The starting design is a nanobody set against a YwqK family antitoxin from Porphyromonas, on a site made largely of strands.

Target: MCLISFGEDRPSPTGVYESRYPDGTLRERCAYKDYKWEGLFERWHPNGQLSERCFYRGGLLDGLSEWWLDNGQISIRRTYKRGKLDGLYEEWYDNGQLKFRVECRCGRPHGLFQEWYDTGELKSSVMCNNGEIEKQWRQ

Starting nanobody: DVQLVESGGGLVQPGGSLRLSCAASESRFSREAMAWYRQGPGEQRELVAVILGNEYLLYADSVKGRFTISRDNAKNMVYLLMSNLRPEDTAVYYCNRISDGPWGQGTQVTVSS

Co-folded model of the target and the binder:
């Protein structure tokens, strides 16, 4: 989450705003339109690698939101539409293996929900219907 | 590497309520899917409730309508509010990411008359 705050006394109307670590490397970059997040939000690890990248429209998440570890490995990827999960939601183990993948619609799991062990072996595969898991577990 | 501390368990009569807490030592857990699991005597650990991001909640059928998972990202906390407790809810409760470990000590919930 972007930690740049504009408070009631210092509103930011429109523009791109940045913050930096003490050594001058870029820490956060946030785009605003009419006092709302609009477009790209990015954050970096202290080592200069990208840590977060999210897209906003009208102050709401809309598009991809991605998070990375400081070694460049993807950790979380979510797809949003108007602030709600809509599309794939994925997380990875620290070793780079996919942990789970769930299809979402209107903020709810809807479609395939799969989980893996950190070895890459499939742990479960179930179908979700409007936020409810079907009781069939497969390996 | 993972430091998750469960608390809030105890002895309660059937129909009672408890609120379990899970304290995370690292802020990155505020973004990850988190879950409560439980393990009864002689049983395998089972998934009880999941919170995906901040937006969606999944529950095992056995607890649906009685348990509520929530999180407070400002405090790095995950909670499980348990209502209308039954003897079959007796177990050690654990919180974790959606993973197979490492596990903390858990917190014991005992439901008996």

Numbering runs sequentially along each chain, without an antibody scheme. Every structure and outcome here comes from a prediction model, and none from an experiment.

The binder's A33, L52 and I98 gather around target F100, while its Y56 and L58 lie against target P109. Backbone hydrogen bonds join binder R31, A33 and G53 to target R78, E91 and Y89, respectively. Binder R28, R31, K64 and D100 form salt bridges.

## Positions 55 and 99

What do E55L and S99Y do together? The mutant is predicted to bind worse. Binder E55 only grazes target G107, and S99 brushes target Y93 and K123. With both made more hydrophobic, the model cannot place the binder reliably, and neither mutation can be singled out.

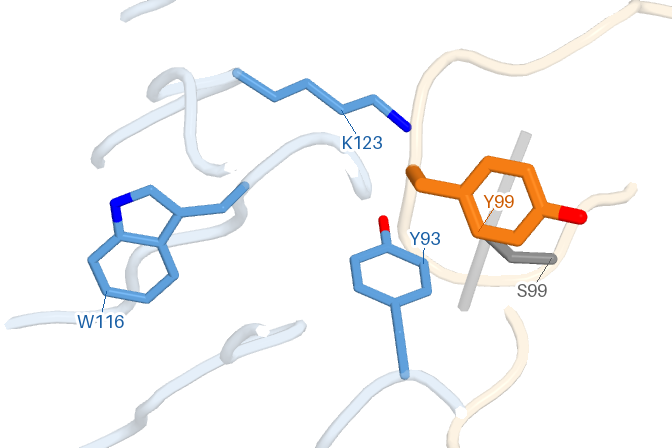
S99Y near target Y93, W116 and K123, with the old side chain gray, the new one orange and target residues blue. In every panel, a dashed line is a polar contact in that particular model; some don't hold up in repeat predictions, and the text doesn't count them.

## Lysine at 99

How does S99K fare alone? Computed binding goes down, and the pose becomes uncertain. Lysine could be repelled by target K123, or may simply be too long for the space serine occupies.

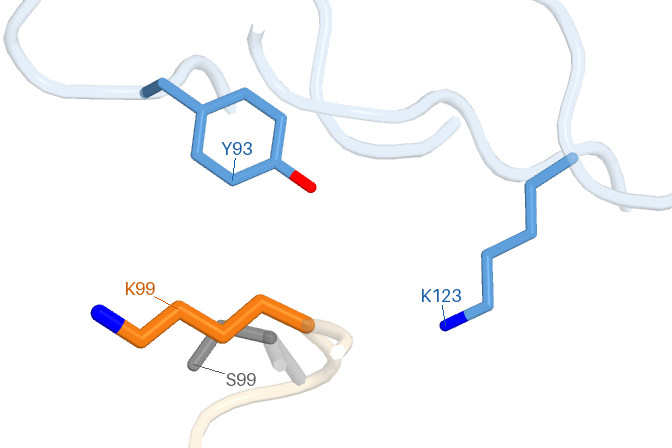
S99K beside target Y93 and K123.

## Positions 33 and 99

What follows from A33W with S99F? This mutant ranks lower and has no dependable pose. Binder A33 rests on target F100 with its backbone bonded to E91, so tryptophan may crowd it. Phenylalanine at 99 could also be responsible.

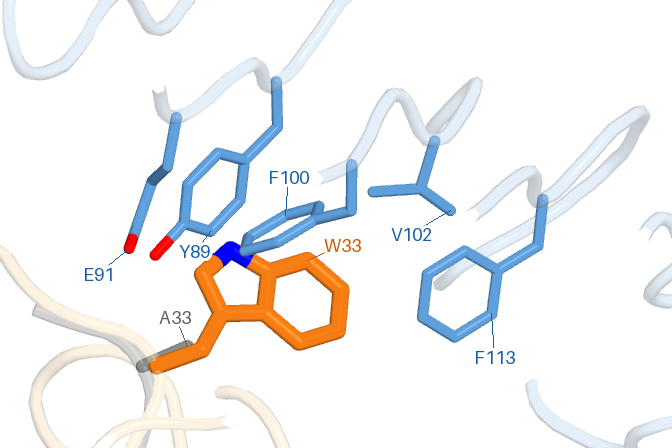
A33W laid onto the earlier design's pose, with target Y89, E91, F100, V102 and F113.

## Histidine at 33

And A33H alone? It is predicted to bind more weakly, again without a settled placement. A backbone held close to target E91 probably leaves little room for a ring.

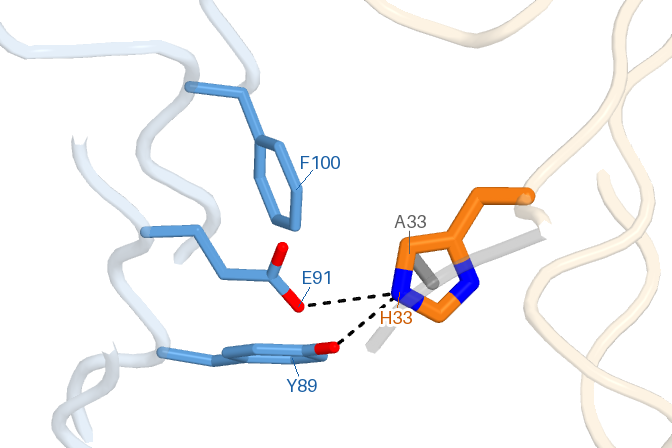
A33H among target Y89, E91 and F100.

## Histidine at 56

What does Y56H do? It is predicted to boost binding and becomes the best design so far. Tyrosine lies against target R108 and P109, whereas the smaller histidine hydrogen-bonds to R108. The interface also shifts: binder R31 reaches target I76, while binder A33 and L52 leave F100. The benefit may therefore come from reseating the binder.

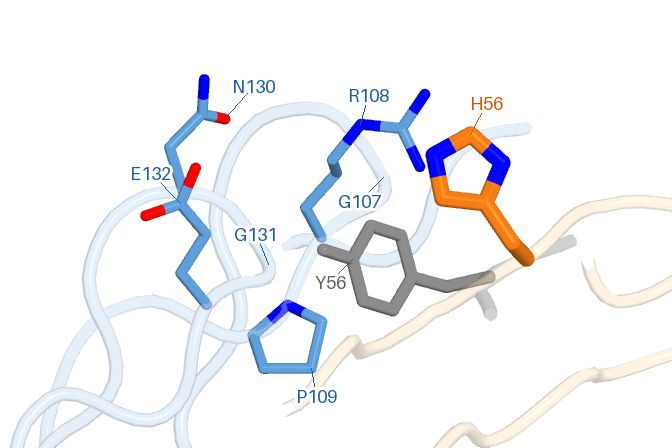
Y56H beside target G107, R108 and P109.

## Positions 32 and 58

How do E32Y and L58M compare? The pair is predicted to bind more tightly, and both are kept. Binder E32 sits near target E91, acid beside acid. Tyrosine removes that repulsion and leans on target I76, and binder R97 gains a salt bridge to E91. Methionine retains leucine's contacts with target P109, F113 and I133. Charge relief is a plausible explanation, though neither mutation is tested alone.

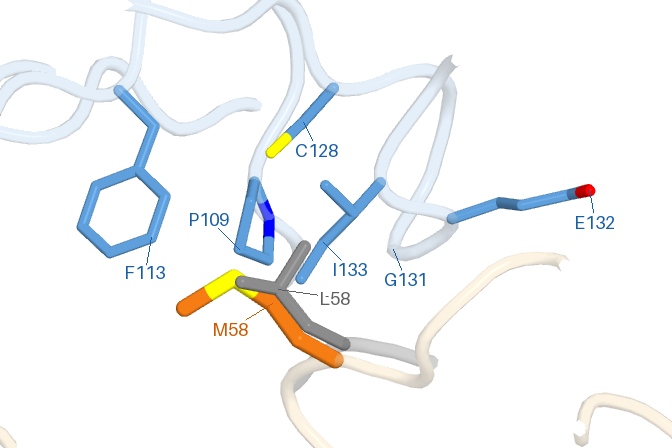
L58M with target P109, F113, C128 and I133.

## Asparagine at 97

What happens with R97N? The mutant ranks lower. Arginine pairs with target E91, despite lying near the positive target K99. Shorter, neutral asparagine hardly reaches either, suggesting that the salt bridge outweighs the repulsion.

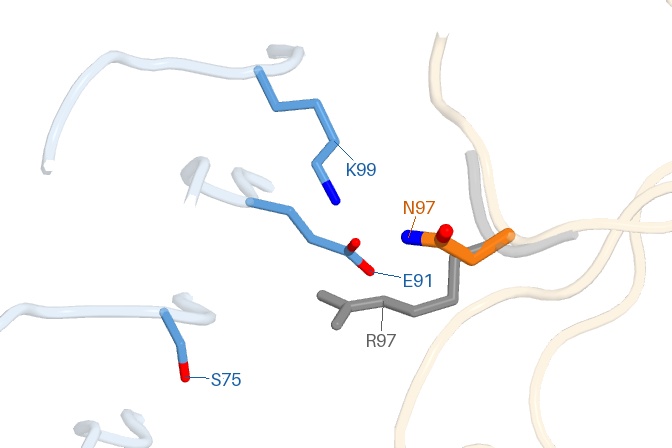
R97N near target S75, E91 and K99.

## Tyrosine at 31

What about R31Y? Computed binding is about unchanged, so R31 stays. Tyrosine replaces an unfavorable approach to target R43 with hydrogen bonds to R43 and E52, but loses I76. Both side chains meet target W67, and the backbone bond to R78 persists, which may explain the tie.

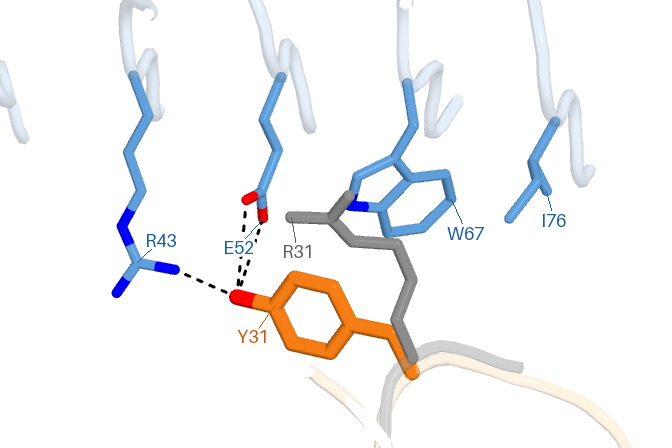
R31Y with target R43, E52, W67 and I76.

## Positions 98 and 100

How do I98H and D100E fare? They are predicted to bind far worse, and the model finds no convincing pose. Histidine puts a polar ring where isoleucine covers target F100. Glutamate keeps the charge that pairs with target K123, but on a longer arm. Either could upset the fit.

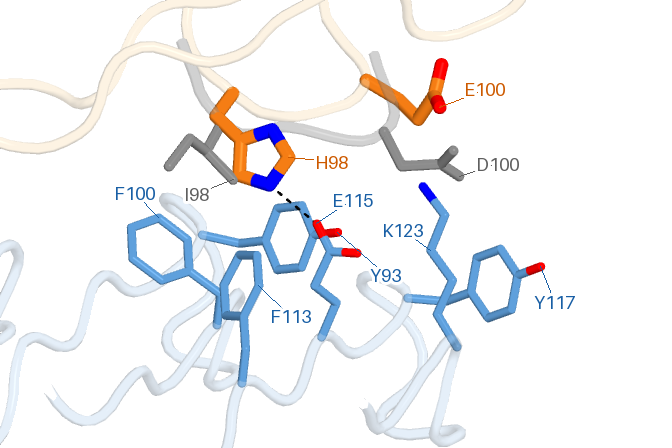
I98H and D100E near target F100, Y117 and K123.

## Positions 54 and 57

What comes of N54D with L57T? Computed binding goes up, making this the best design so far. Aspartate touches target L85, where asparagine has no lasting partner. Threonine gives up leucine's close contact with target Y89 and P109. Meanwhile, binder A33 regains target F100 and its backbone bond to E91, so the pair may help by letting CDR1 settle.

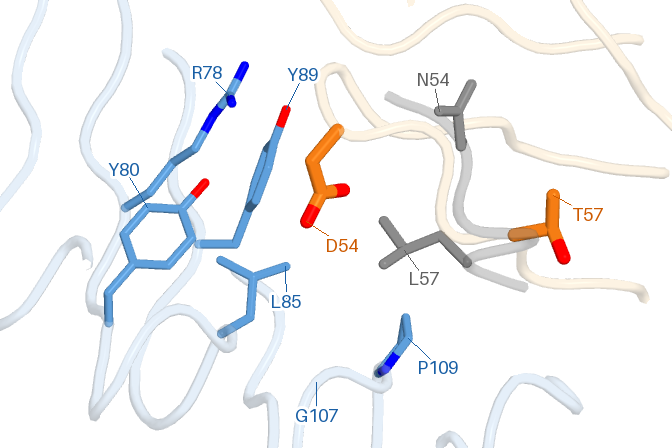
L57T and N54D with target L85, Y89, G107 and P109.

## Aspartate at 53

What does G53D do? It is predicted to diminish binding sharply, leaving the pose unresolved. The glycine backbone hydrogen-bonds to target Y89. A side chain may crowd that approach or disfavor a loop shape that glycine adopts easily.

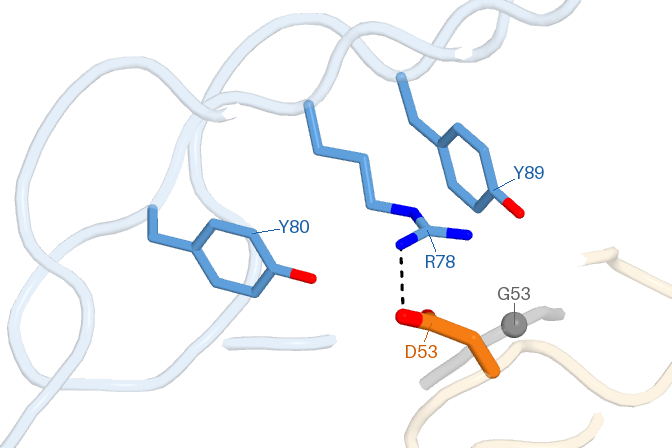
G53D near target R78, Y80 and Y89.

## Positions 53 and 59

And G53A with Y59V? The mutant ranks far lower and cannot be placed with confidence. Besides removing glycine, it alters binder Y59, whose backbone pairs with those of target G131 and I133. Valine could make the same bonds in principle, so the contacts leave the cause open.

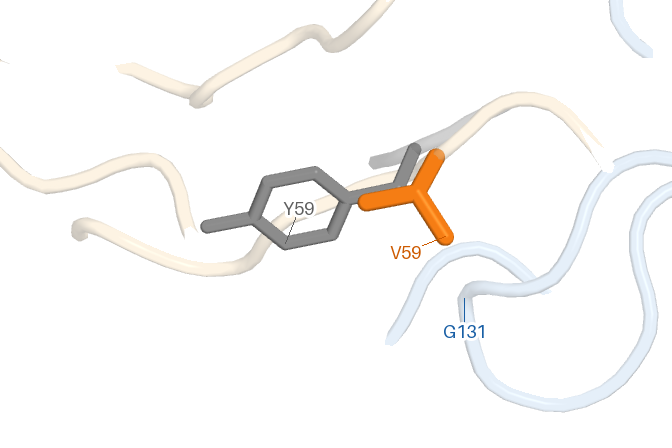
Y59V beside target G131.

## Positions 52 and 98

How do L52I and I98W compare? Computed binding goes down steeply, with no reliable pose. Binder L52 touches target Y89 and F100, and I98 touches target F100 and E115. The mutations shift a branch point and add a large ring, suggesting that shape matters here as well as hydrophobicity.

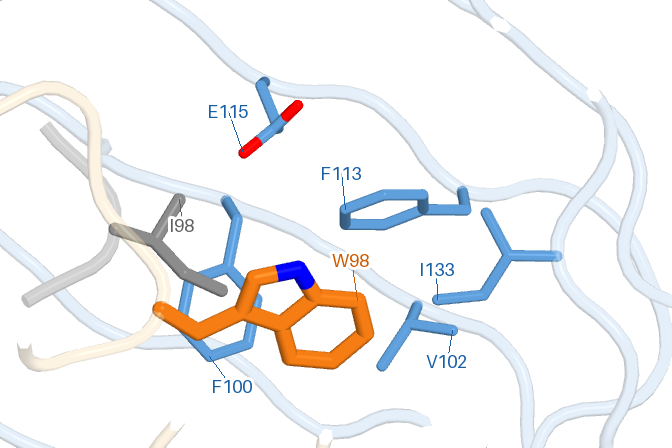
I98W among target F100, V102, F113 and E115.

## Serine at 56

What follows from H56S? The mutant is predicted to bind better, and serine is carried forward. Histidine bonds to the backbone of target G107 and rests against R108 and P109, while serine only skims this loop. Lost contacts do not explain a gain, but the progression from tyrosine to histidine to serine suggests that less bulk suits the position.

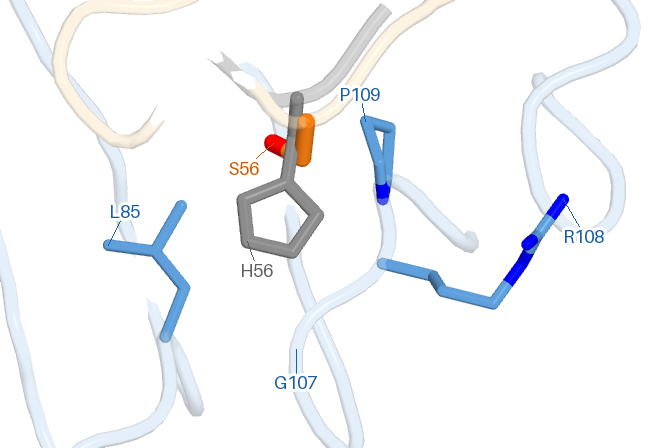
H56S with target L85, G107, R108 and P109.

## Phenylalanine at 52

What happens with L52F? It is predicted to bind much more weakly. The ring keeps target Y89 and F100 and adds V102 and P109. However, binder M58 loses V102, and binder I98 loses its backbone bond to target K99. The extra bulk seems to displace its neighbors.

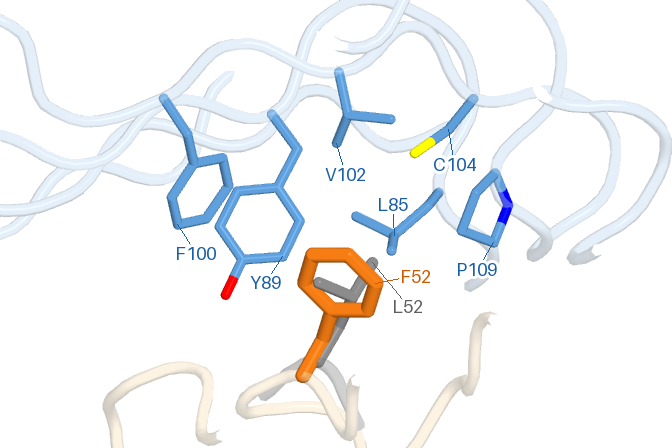
L52F among target Y89, F100, V102 and P109.

## Leucine at 54

How does D54L fare? It ranks about level, and D54 stays. Leucine loses the contact with target L85, and the backbone bond to target Y89 passes from binder G53 to A33. Aspartate's charge appears dispensable.

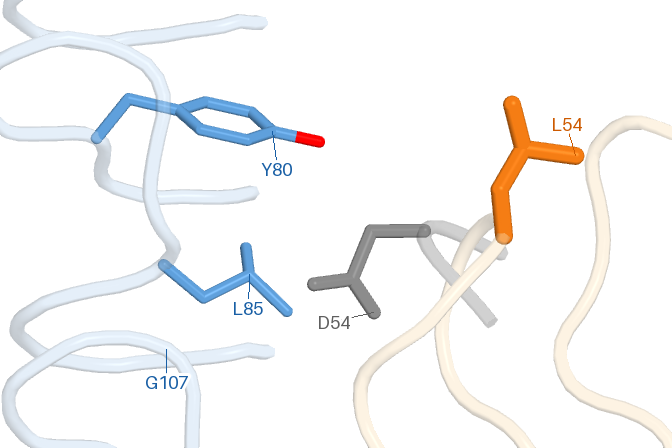
D54L near target Y80, L85 and G107.

## Positions 53 and 56

What do G53A and S56T do together? They are predicted to bind far worse. Alanine preserves the backbone bond to target Y89 and threonine settles against target P109, but binder I98 loses its bond to target K99. Every mutant lacking G53 does badly, which casts suspicion on alanine without clearing threonine.

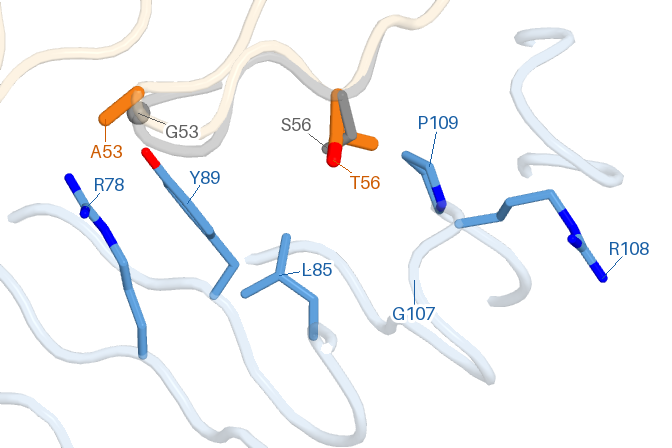
S56T and G53A with target R78, Y89, G107 and P109.

## The resulting design

The best design overall carries E32Y, N54D, Y56S, L57T and L58M. It is predicted to bind far better than the start, with a confidently modelled interface.

Final nanobody: DVQLVESGGGLVQPGGSLRLSCAASESRFSRYAMAWYRQGPGEQRELVAVILGDESTMYADSVKGRFTISRDNAKNMVYLLMSNLRPEDTAVYYCNRISDGPWGQGTQVTVSS

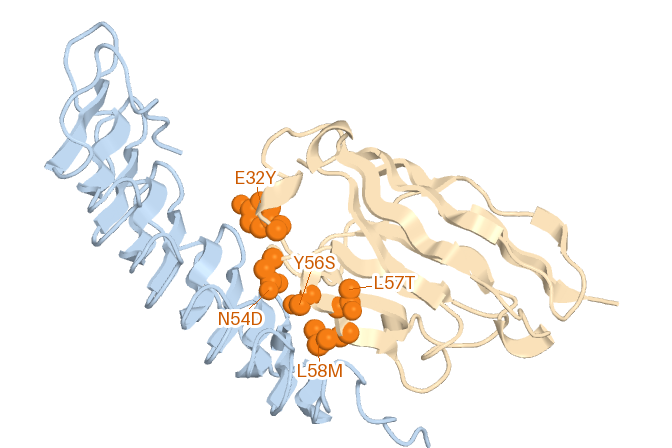
The final complex, with the target pale blue, the binder pale orange and side chains that differ from the start as orange spheres.

## What this target wants

The predictions favor modestly sized hydrophobic side chains around target Y89 and F100: binder A33, L52 and I98, with M58 covering target V102, P109, F113 and I133. Backbone hydrogen bonds from binder R31, A33, G53, Y59, D61 and I98 secure this arrangement.

Near target E91, they favor arginine at binder position 97 and a neutral residue such as tyrosine at 32. Binder D100 supplies an acid for target K123. Position 53 does best as glycine and 56 as a small serine, while 31 accepts arginine or tyrosine and 54 accepts aspartate or leucine.

The changes to avoid are rings at 33 or 52, lysine at 99, a side chain at 53 and loss of the salt bridge at 97. Rings at 98 and 99 are also suspect, although they appear only in paired mutations.